An arginine on a β-strand, its long, positively charged side chain within reach of several binder residues, was the most distinctive feature of this site. It belonged to the target, a TonB C-terminal domain-containing protein from a Betaproteobacteria bacterium, and the binder was a nanobody. All structures and effects on binding described here came from computational prediction, not from the laboratory.

Target sequence: MAPAPKPAPPPQAVKPAPPAEPVNPLKSMARDAKEYRKDAARHLYNKYPDKVFAGKLPPMLKAVGVIDVVVGPNGQVLELIWARPPRHVPEVMRDIEAMIRQAGPFPAPVNLRRVTYTETWLWHKSGQFQLDTLTEGQN

Starting nanobody sequence: QVQLQESGGGLVQAGGSLRLSCAASGSLINADFSGWYRQAPGKQRELVAVILKRMIAYADSVKGRFTISRDNAKNTVYLQMDSLRPEDTAVYYCNAFFMDGGKYEYWGQGTQVTVSS

In silico complex, binder last:
Amino acid sequence: MAPAPKPAPPPQAVKPAPPAEPVNPLKSMARDAKEYRKDAARHLYNKYPDKVFAGKLPPMLKAVGVIDVVVGPNGQVLELIWARPPRHVPEVMRDIEAMIRQAGPFPAPVNLRRVTYTETWLWHKSGQFQLDTLTEGQN
Amino acid sequence: QVQLQESGGGLVQAGGSLRLSCAASGSLINADFSGWYRQAPGKQRELVAVILKRMIAYADSVKGRFTISRDNAKNTVYLQMDSLRPEDTAVYYCNAFFMDGGKYEYWGQGTQVTVSS
Repeated sequence: MAPAPKPAPPPQAVKPAPPAEPVNPLKSMARDAKEYRKDAARHLYNKYPDKVFAGKLPPMLKAVGVIDVVVGPNGQVLELIWARPPRHVPEVMRDIEAMIRQAGPFPAPVNLRRVTYTETWLWHKSGQFQLDTLTEGQN
Repeated sequence: QVQLQESGGGLVQAGGSLRLSCAASGSLINADFSGWYRQAPGKQRELVAVILKRMIAYADSVKGRFTISRDNAKNTVYLQMDSLRPEDTAVYYCNAFFMDGGKYEYWGQGTQVTVSS
């Protein structure tokens, strides 16, 4: 019986010290939620450059929603709360939630310890988005 | 508290026009969203058109046929509906959302639009 071309990796040895939840090395020096919103929005753009709609948005959008991201002292995503859900497109809601969780940790809010990042997502039918905080406006 | 009241609905033949109005009991100038949704029988409420502070958004299904506007002096949001089709038949709801002071969302009672062949 010939072995597989690439065998599975060997069993991992006794693991090293347990990892703490990841800490985002970037820190936000924001002194209030309004300032933090800019840092958090740029963080999302840096995580998803290929999903950001380039340039000014057309007047037709698939979804517009407002979500609160509760960010802990180490930038961890503690909770997602829809302030204004785009209920007609539950698949977009799931995509936004997944993208936010996968972008964690966010920049640590060193002056706030804990902050709620409220953001409006402007979702184009292509699956690309802009955030209201950083939008380039509209044609 | 803001109260929203729609008017201007009714029966119209396909290809016709209607103008919906949504009068607000208070100022809409600071609304983060104001606009219109609709709900056909047995369907979920869907976006039609909204004014955000820096942009206007439309559902793809009303592309080029509907125009939203807002008169802040009259605290009124309008929806001009042209080239109406039977599939536009729905209850149309006015909506406003304010982020400041507690993230409040307000809805009107709805106005029926019926488009006949």

Numbering runs sequentially along each chain and follows no antibody scheme. The arginine, target R84, was initially surrounded by binder F33, Y37, N95, F97 and E105. The binder's CDR3 also covered target V66, D68 and A83, while CDR2 lay against target loops around L61 and Q138. Each mutant was made from the running best and compared with it.

## Mutant 1: positions 32 and 95

For the variant with D to H at position 32 and N to E at position 95, the predicted affinity improved. In CDR1, D32 had lacked a steady partner, whereas H32 hydrogen-bonded to target T120. In CDR3, the hydrogen bond from N95 to target R84 became a salt bridge from E95, adding charge complementarity. Nearby, binder L52 gained contact with target L122, and binder R54 exchanged its salt bridge to target D132 for contacts with T135. Either substitution could have helped, and both were carried forward in the new running best.

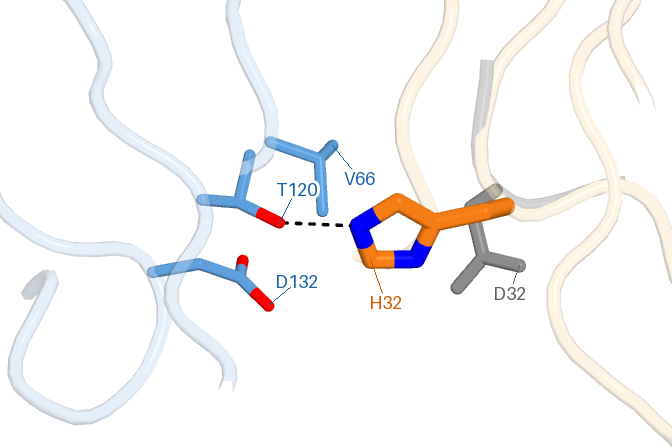
D to H at position 32 near target V66, T120 and D132, with the old binder laid onto the new pose, the old side chain gray, the new one orange and target residues blue. Dashes in these pictures mark polar contacts in a single prediction; only those that persist from model to model count as bonds in the text.

## Mutant 2: positions 54 and 104

According to the model, R to E at position 54 with Y to H at position 104 left binding about the same. Binder R54 had rested on target T135 and hydrogen-bonded to its backbone; E54 only grazed target Q138. Binder K53 formed a salt bridge with target D132, perhaps compensating. Neither residue at position 104 held steady contact. The running best was retained.

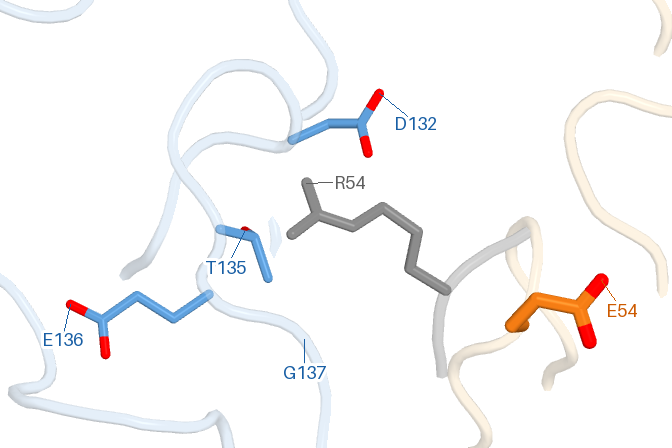
R to E at position 54, with target D132, T135, E136 and G137.

## Mutant 3: positions 52, 56, 58 and 106

The variant with L to V at position 52, I to L at 56, Y to F at 58 and Y to H at 106 showed a predicted loss in affinity. The shorter V52 scarcely reached target L122. L56 lost the backbone hydrogen bond to target Q138, and F58 kept backbone pairing with target P59 but not L61. Position 106 stayed out of contact. Together, these conservative changes apparently loosened CDR2.

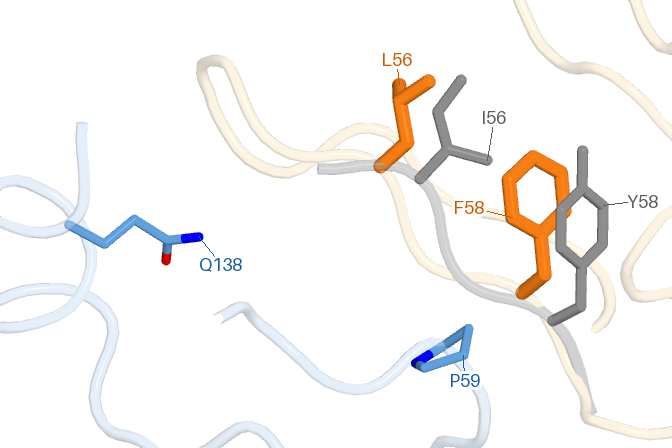
Y to F at position 58 and I to L at position 56, with target P59 and Q138.

## Mutant 4: positions 54 and 105

With R to N at position 54 and E to L at position 105, the computed affinity declined. N54 gave up target T135, and L105 lost the glutamate's packing on target R84 and salt bridge to R87. Binder K63 also came close to the like-charged target K125. A hydrocarbon side chain plausibly suited the arginines poorly, although its effect was not isolated.

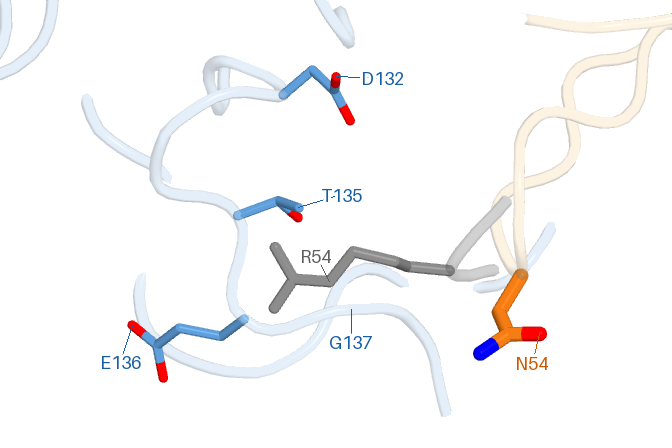
R to N at position 54, with target D132, T135, E136 and G137.

## Mutant 5: positions 33, 54, 98 and 104

In the model, F to E at position 33, R to T at 54, F to I at 98 and Y to E at 104 greatly decreased binding. E33 formed a salt bridge with target R84, but the phenyl ring's packing against V64 and R84 was gone. T54 hydrogen-bonded to target D132 in place of T135, and positions 98 and 104 had no steady partners. The new polar contacts probably could not repay the lost nonpolar cover.

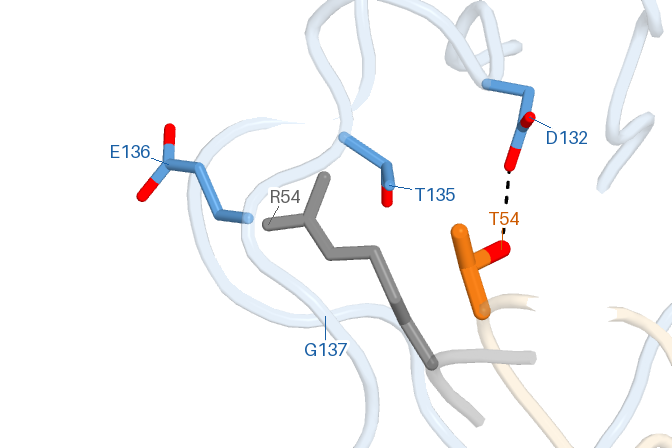
R to T at position 54, with target D132, T135, E136 and G137.

## Mutant 6: positions 27, 57, 58 and 105

The variant with S to D at position 27, A to V at 57, Y to T at 58 and E to I at 105 registered a loss in modelled affinity. V57 added contact with target V64, but T58 lost the backbone hydrogen bonds to target P59 and L61, and I105 lost the salt bridge to target R87. Position 27 remained out of contact. The pose shifted too, making blame hard to assign.

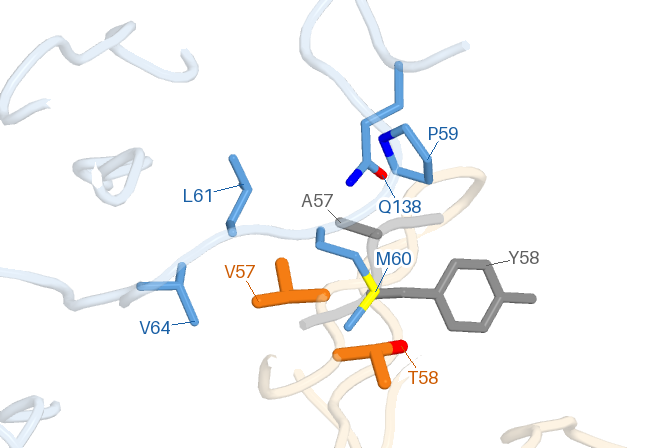
A to V at position 57 and Y to T at position 58, with target P59, M60, L61, V64 and Q138.

## Mutant 7: positions 97 and 101

For F to M at position 97 with G to V at position 101, the predicted affinity fell sharply. M97 touched the same target residues as F97, namely V66, A83 and R84, and position 101 had no steady contact in either form. Binder R54 released target T135, but the contacts hardly explained so large a drop. A flat ring may have fitted better than flexible methionine, or CDR3 may have needed glycine's backbone freedom.

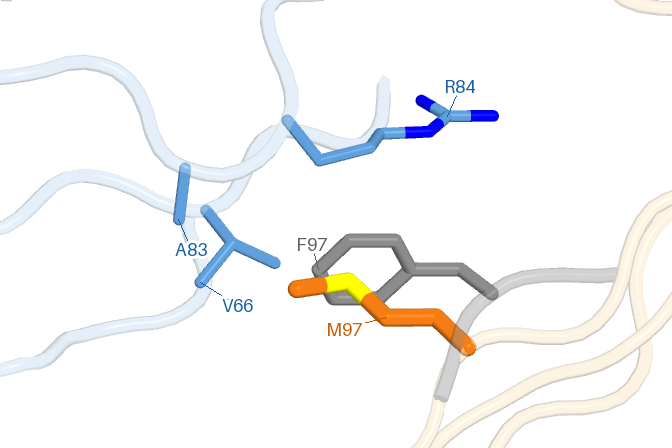
F to M at position 97, with target V66, A83 and R84.

## Mutant 8: positions 56 and 105

According to the model, I to T at position 56 with E to D at position 105 left binding essentially unaffected. T56 kept the backbone hydrogen bond to target Q138 and added one through its hydroxyl. The shorter D105 lost the salt bridge to target R87 and only brushed R84. The effects may have cancelled, or both may have been small. Neither substitution was kept.

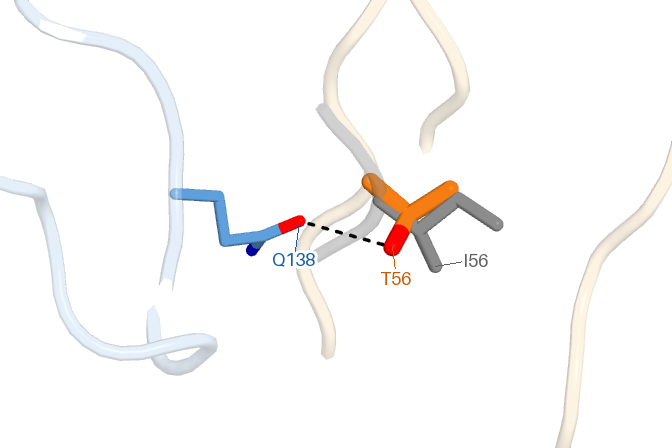
I to T at position 56, with target Q138.

## Mutant 9: positions 26, 52, 56 and 103

The variant with G to D at position 26, L to N at 52, I to V at 56 and K to P at 103 suffered a large predicted loss. It could not be placed reliably on the target, so its contacts were unknown. Previously, binder L52 had lain against target L122, I56 had bonded to Q138, and K103 had paired with D68, while G26 had no steady partner. Asparagine removed a hydrophobic side chain, and proline removed a charge and constrained the backbone; either could have contributed.

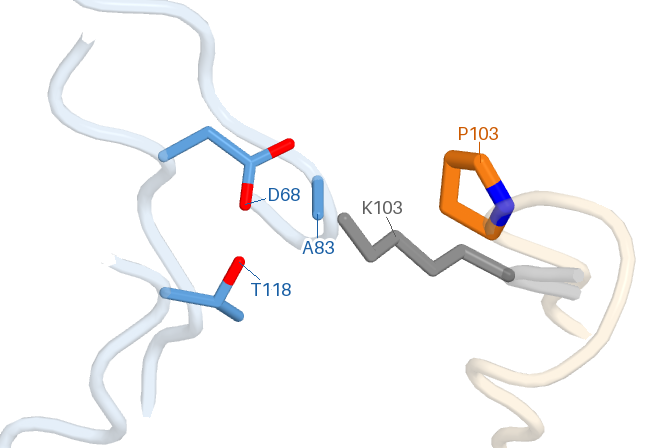
K to P at position 103, with target D68, A83 and T118.

## Mutant 10: positions 57 and 104

With A to M at position 57 and Y to N at position 104, the expected affinity declined. M57 kept alanine's contact with target L61 and extended to L122, while position 104 stayed off the interface. However, binder R54 lost target T135 and binder D60 lost its packing on target K125. As with valine earlier, extra bulk at position 57 may have displaced neighbouring contacts.

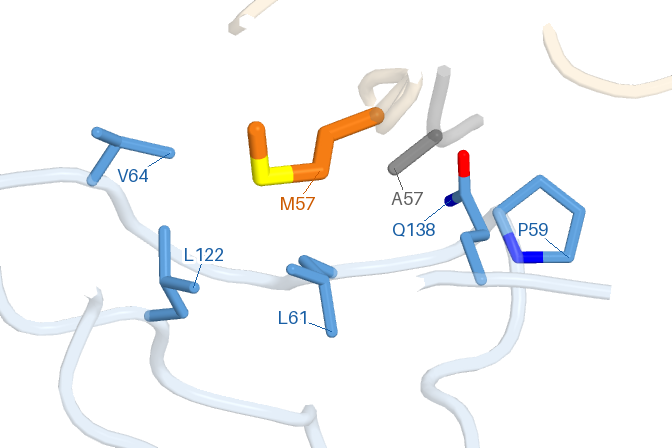
A to M at position 57, with target P59, L61, V64, L122 and Q138.

## Mutant 11: positions 52 and 104

In the model, L to I at position 52 with Y to F at position 104 made little difference to binding. I52 leaned on target V64 where leucine had met L122, and F104 had no steady partner. One hydrophobic contact seemingly stood in for another, and the running best stayed in place.

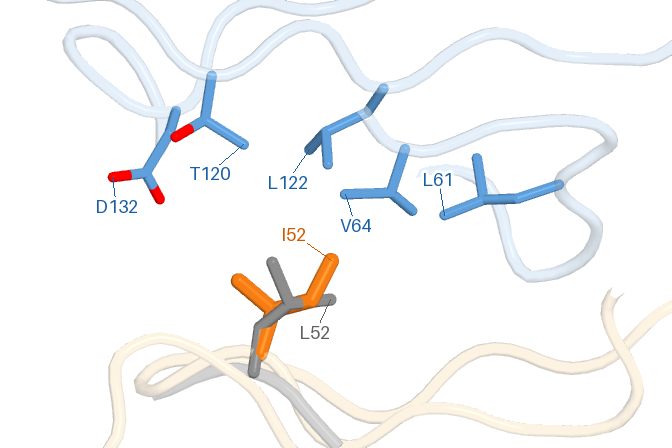
L to I at position 52, with target L61, V64, T120, L122 and D132.

## Mutant 12: positions 55 and 103

The variant with M to R at position 55 and K to Y at position 103 showed a gain in predicted affinity. R55 preserved methionine's packing on target L57 and L122, touched T135 instead of Q138, and hydrogen-bonded to Q130. Y103 replaced lysine's salt bridge to target D68 with a hydrogen bond, while lying against both D68 and A83. Each new side chain offered a nonpolar body with a polar tip, which probably suited these mixed surfaces. Both entered the running best, even though binder R54 lost its hold on target T135.

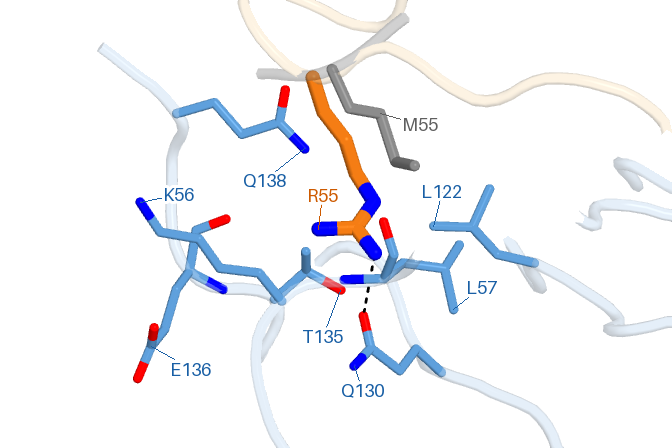
M to R at position 55, with target residues including L57, L122, Q130 and T135.

## Mutant 13: positions 52, 59, 95 and 97

For L to D at position 52, A to G at 59, E to D at 95 and F to Y at 97, the computed affinity dropped steeply. No dependable pose emerged. Binder A59 had only skimmed the target, but L52 had met target L122, E95 had paired with R84, and F97 had covered V66, A83 and R84. A charge beside a hydrophobic patch and a shortened partner for the arginine were plausible, unseparated causes.

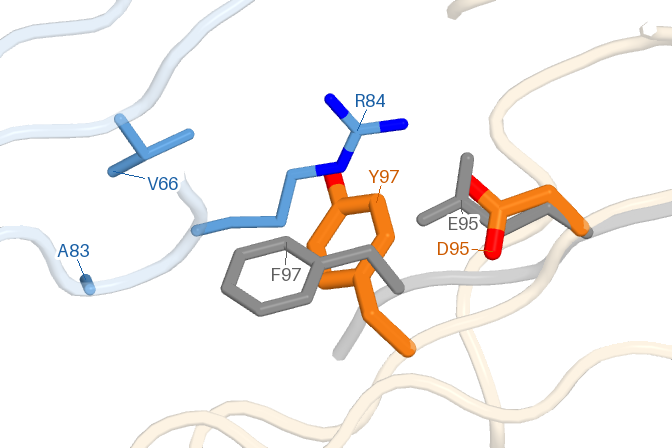
F to Y at position 97 and E to D at position 95, laid onto the earlier design's pose, with target V66, A83 and R84.

## Mutant 14: positions 53 and 57

According to the model, K to G at position 53 with A to G at position 57 strongly decreased binding. The placement was again uncertain. Binder K53 had lacked steady target contact and A57 had touched target L61, so the old contacts explained little. Introducing both glycines may have made CDR2 too flexible.

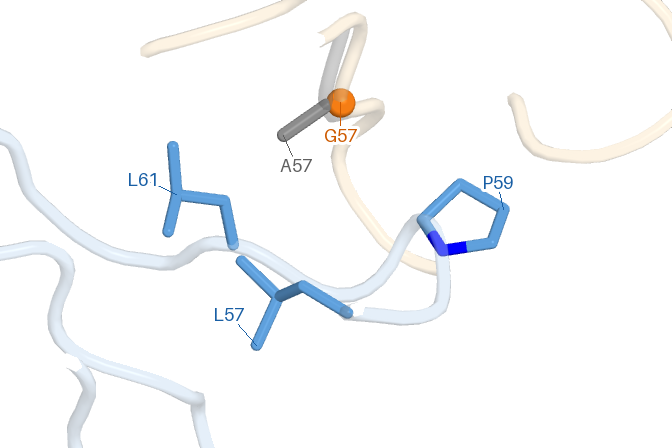
A to G at position 57, laid onto the earlier design's pose, with target L57, P59 and L61.

## Mutant 15: positions 32 and 103

The variant with H to A at position 32 and Y to L at position 103 showed a large loss in modelled affinity. A32 could not make histidine's hydrogen bond to target T120. L103 still met target A83 but lost both the packing and the hydrogen bond to D68. Hydrophobic contact alone appeared insufficient, although the two losses could not be weighed separately.

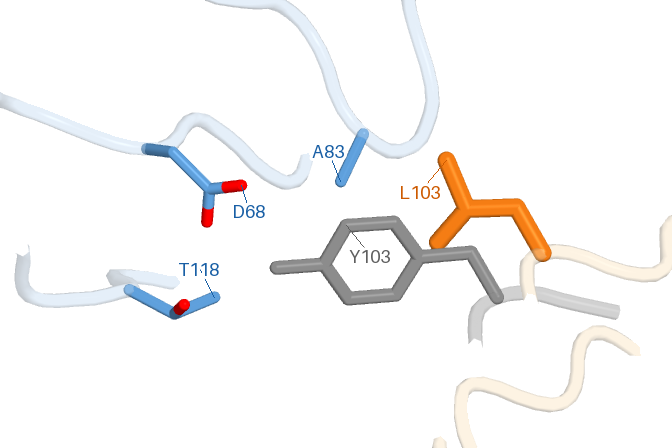
Y to L at position 103, with target D68, A83 and T118.

## Mutant 16: positions 32 and 103 again

With H to T at position 32 and Y to N at position 103, the predicted affinity declined severely. T32 only grazed target V66 and T120, and N103 touched target A83 without engaging D68. Both could form hydrogen bonds in principle, but were probably too short here. New packing by binder F33 and L52 did not make up the difference.

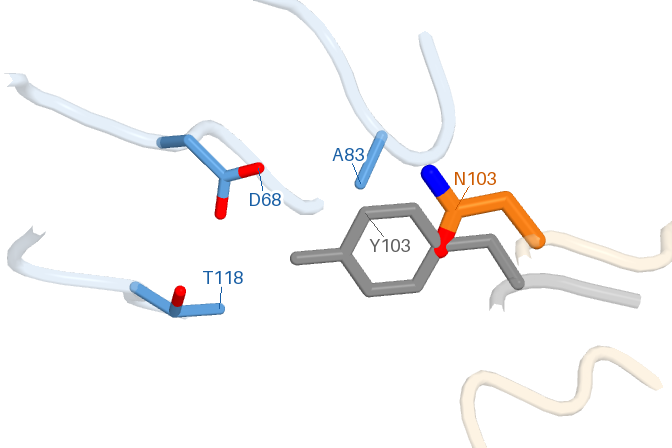
Y to N at position 103, with target D68, A83 and T118.

## Mutant 17: positions 29, 57, 104 and 105

In the model, I to S at position 29, A to G at 57, Y to H at 104 and E to D at 105 increased binding. The contacts did not explain this: G57 retained only a light touch on target L61, D105 lost the salt bridge to target R87, and positions 29 and 104 had no steady partners. All four were carried forward. Glycine was evidently tolerable at position 57 in this setting, which cast suspicion on position 53, or the glycine pair, in mutant 14.

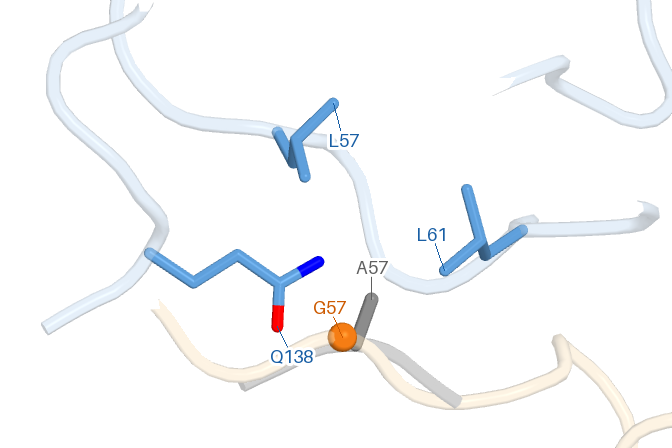
A to G at position 57, with target L57, L61 and Q138.

## Mutant 18: positions 50 and 97

The variant with V to I at position 50 and F to Y at position 97 registered a predicted loss in affinity. I50 met target V64 just as valine had. Y97 stayed on target V66 and R84 but left A83, and binder L47 lost target A63. Either the added hydroxyl or the added methylene may have disturbed a close fit.

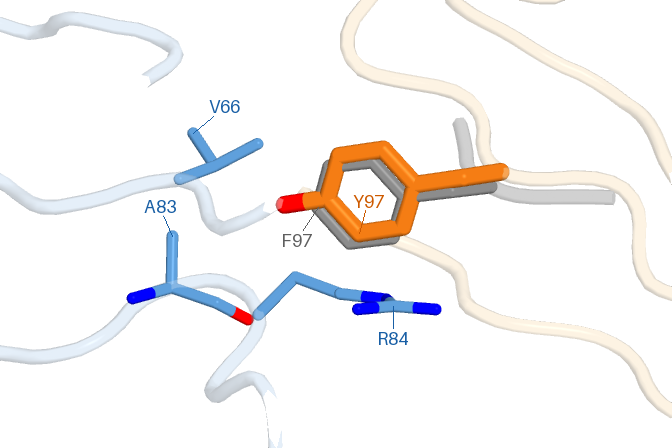
F to Y at position 97, with target V66, A83 and R84.

## What the predictions favored

Mutant 17 was the overall best, with a confidently modelled interface and predicted binding far better than the start. It carried S29, H32, R55, G57, E95, Y103, H104 and D105.

Final nanobody sequence: QVQLQESGGGLVQAGGSLRLSCAASGSLSNAHFSGWYRQAPGKQRELVAVILKRRIGYADSVKGRFTISRDNAKNTVYLQMDSLRPEDTAVYYCEAFFMDGGYHDYWGQGTQVTVSS

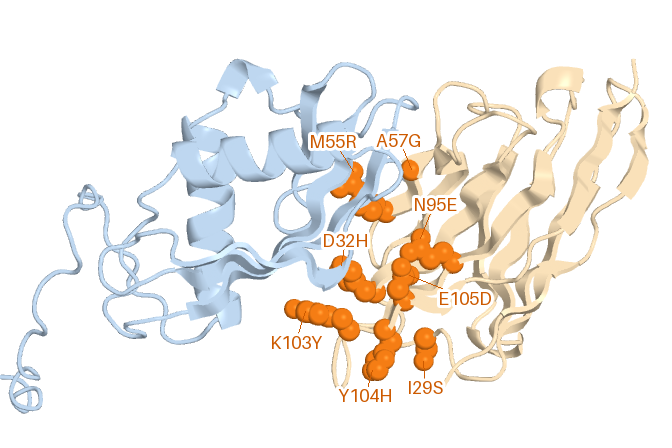
The final complex, with the target pale blue, the binder pale orange and side chains that differ from the start as orange spheres.

Around target R84, the predictions favored a charge partner, binder E95, alongside a hydrogen bond from Y37 and phenylalanines at positions 33 and 97, whose rings also covered target V64 and V66. Further out, they favored side chains long enough to reach polar partners: binder H32 to target T120, Y103 to D68, and R55 across L57 and L122 to Q130 and T135. Binder L47 and V50 supplied nonpolar packing, Y58 paired its backbone with target L61, and D60 formed a salt bridge with target K125.

Position 52 did best with leucine or isoleucine, position 57 with a small residue, and position 105 with an acid, while positions 54 and 104 tolerated some variation. Because substitutions always came in groups, these preferences remained inferences. The predictions argued against replacing either phenylalanine, putting short side chains at positions 32 and 103, placing polar residues at position 52, or introducing glycines at positions 53 and 57 together.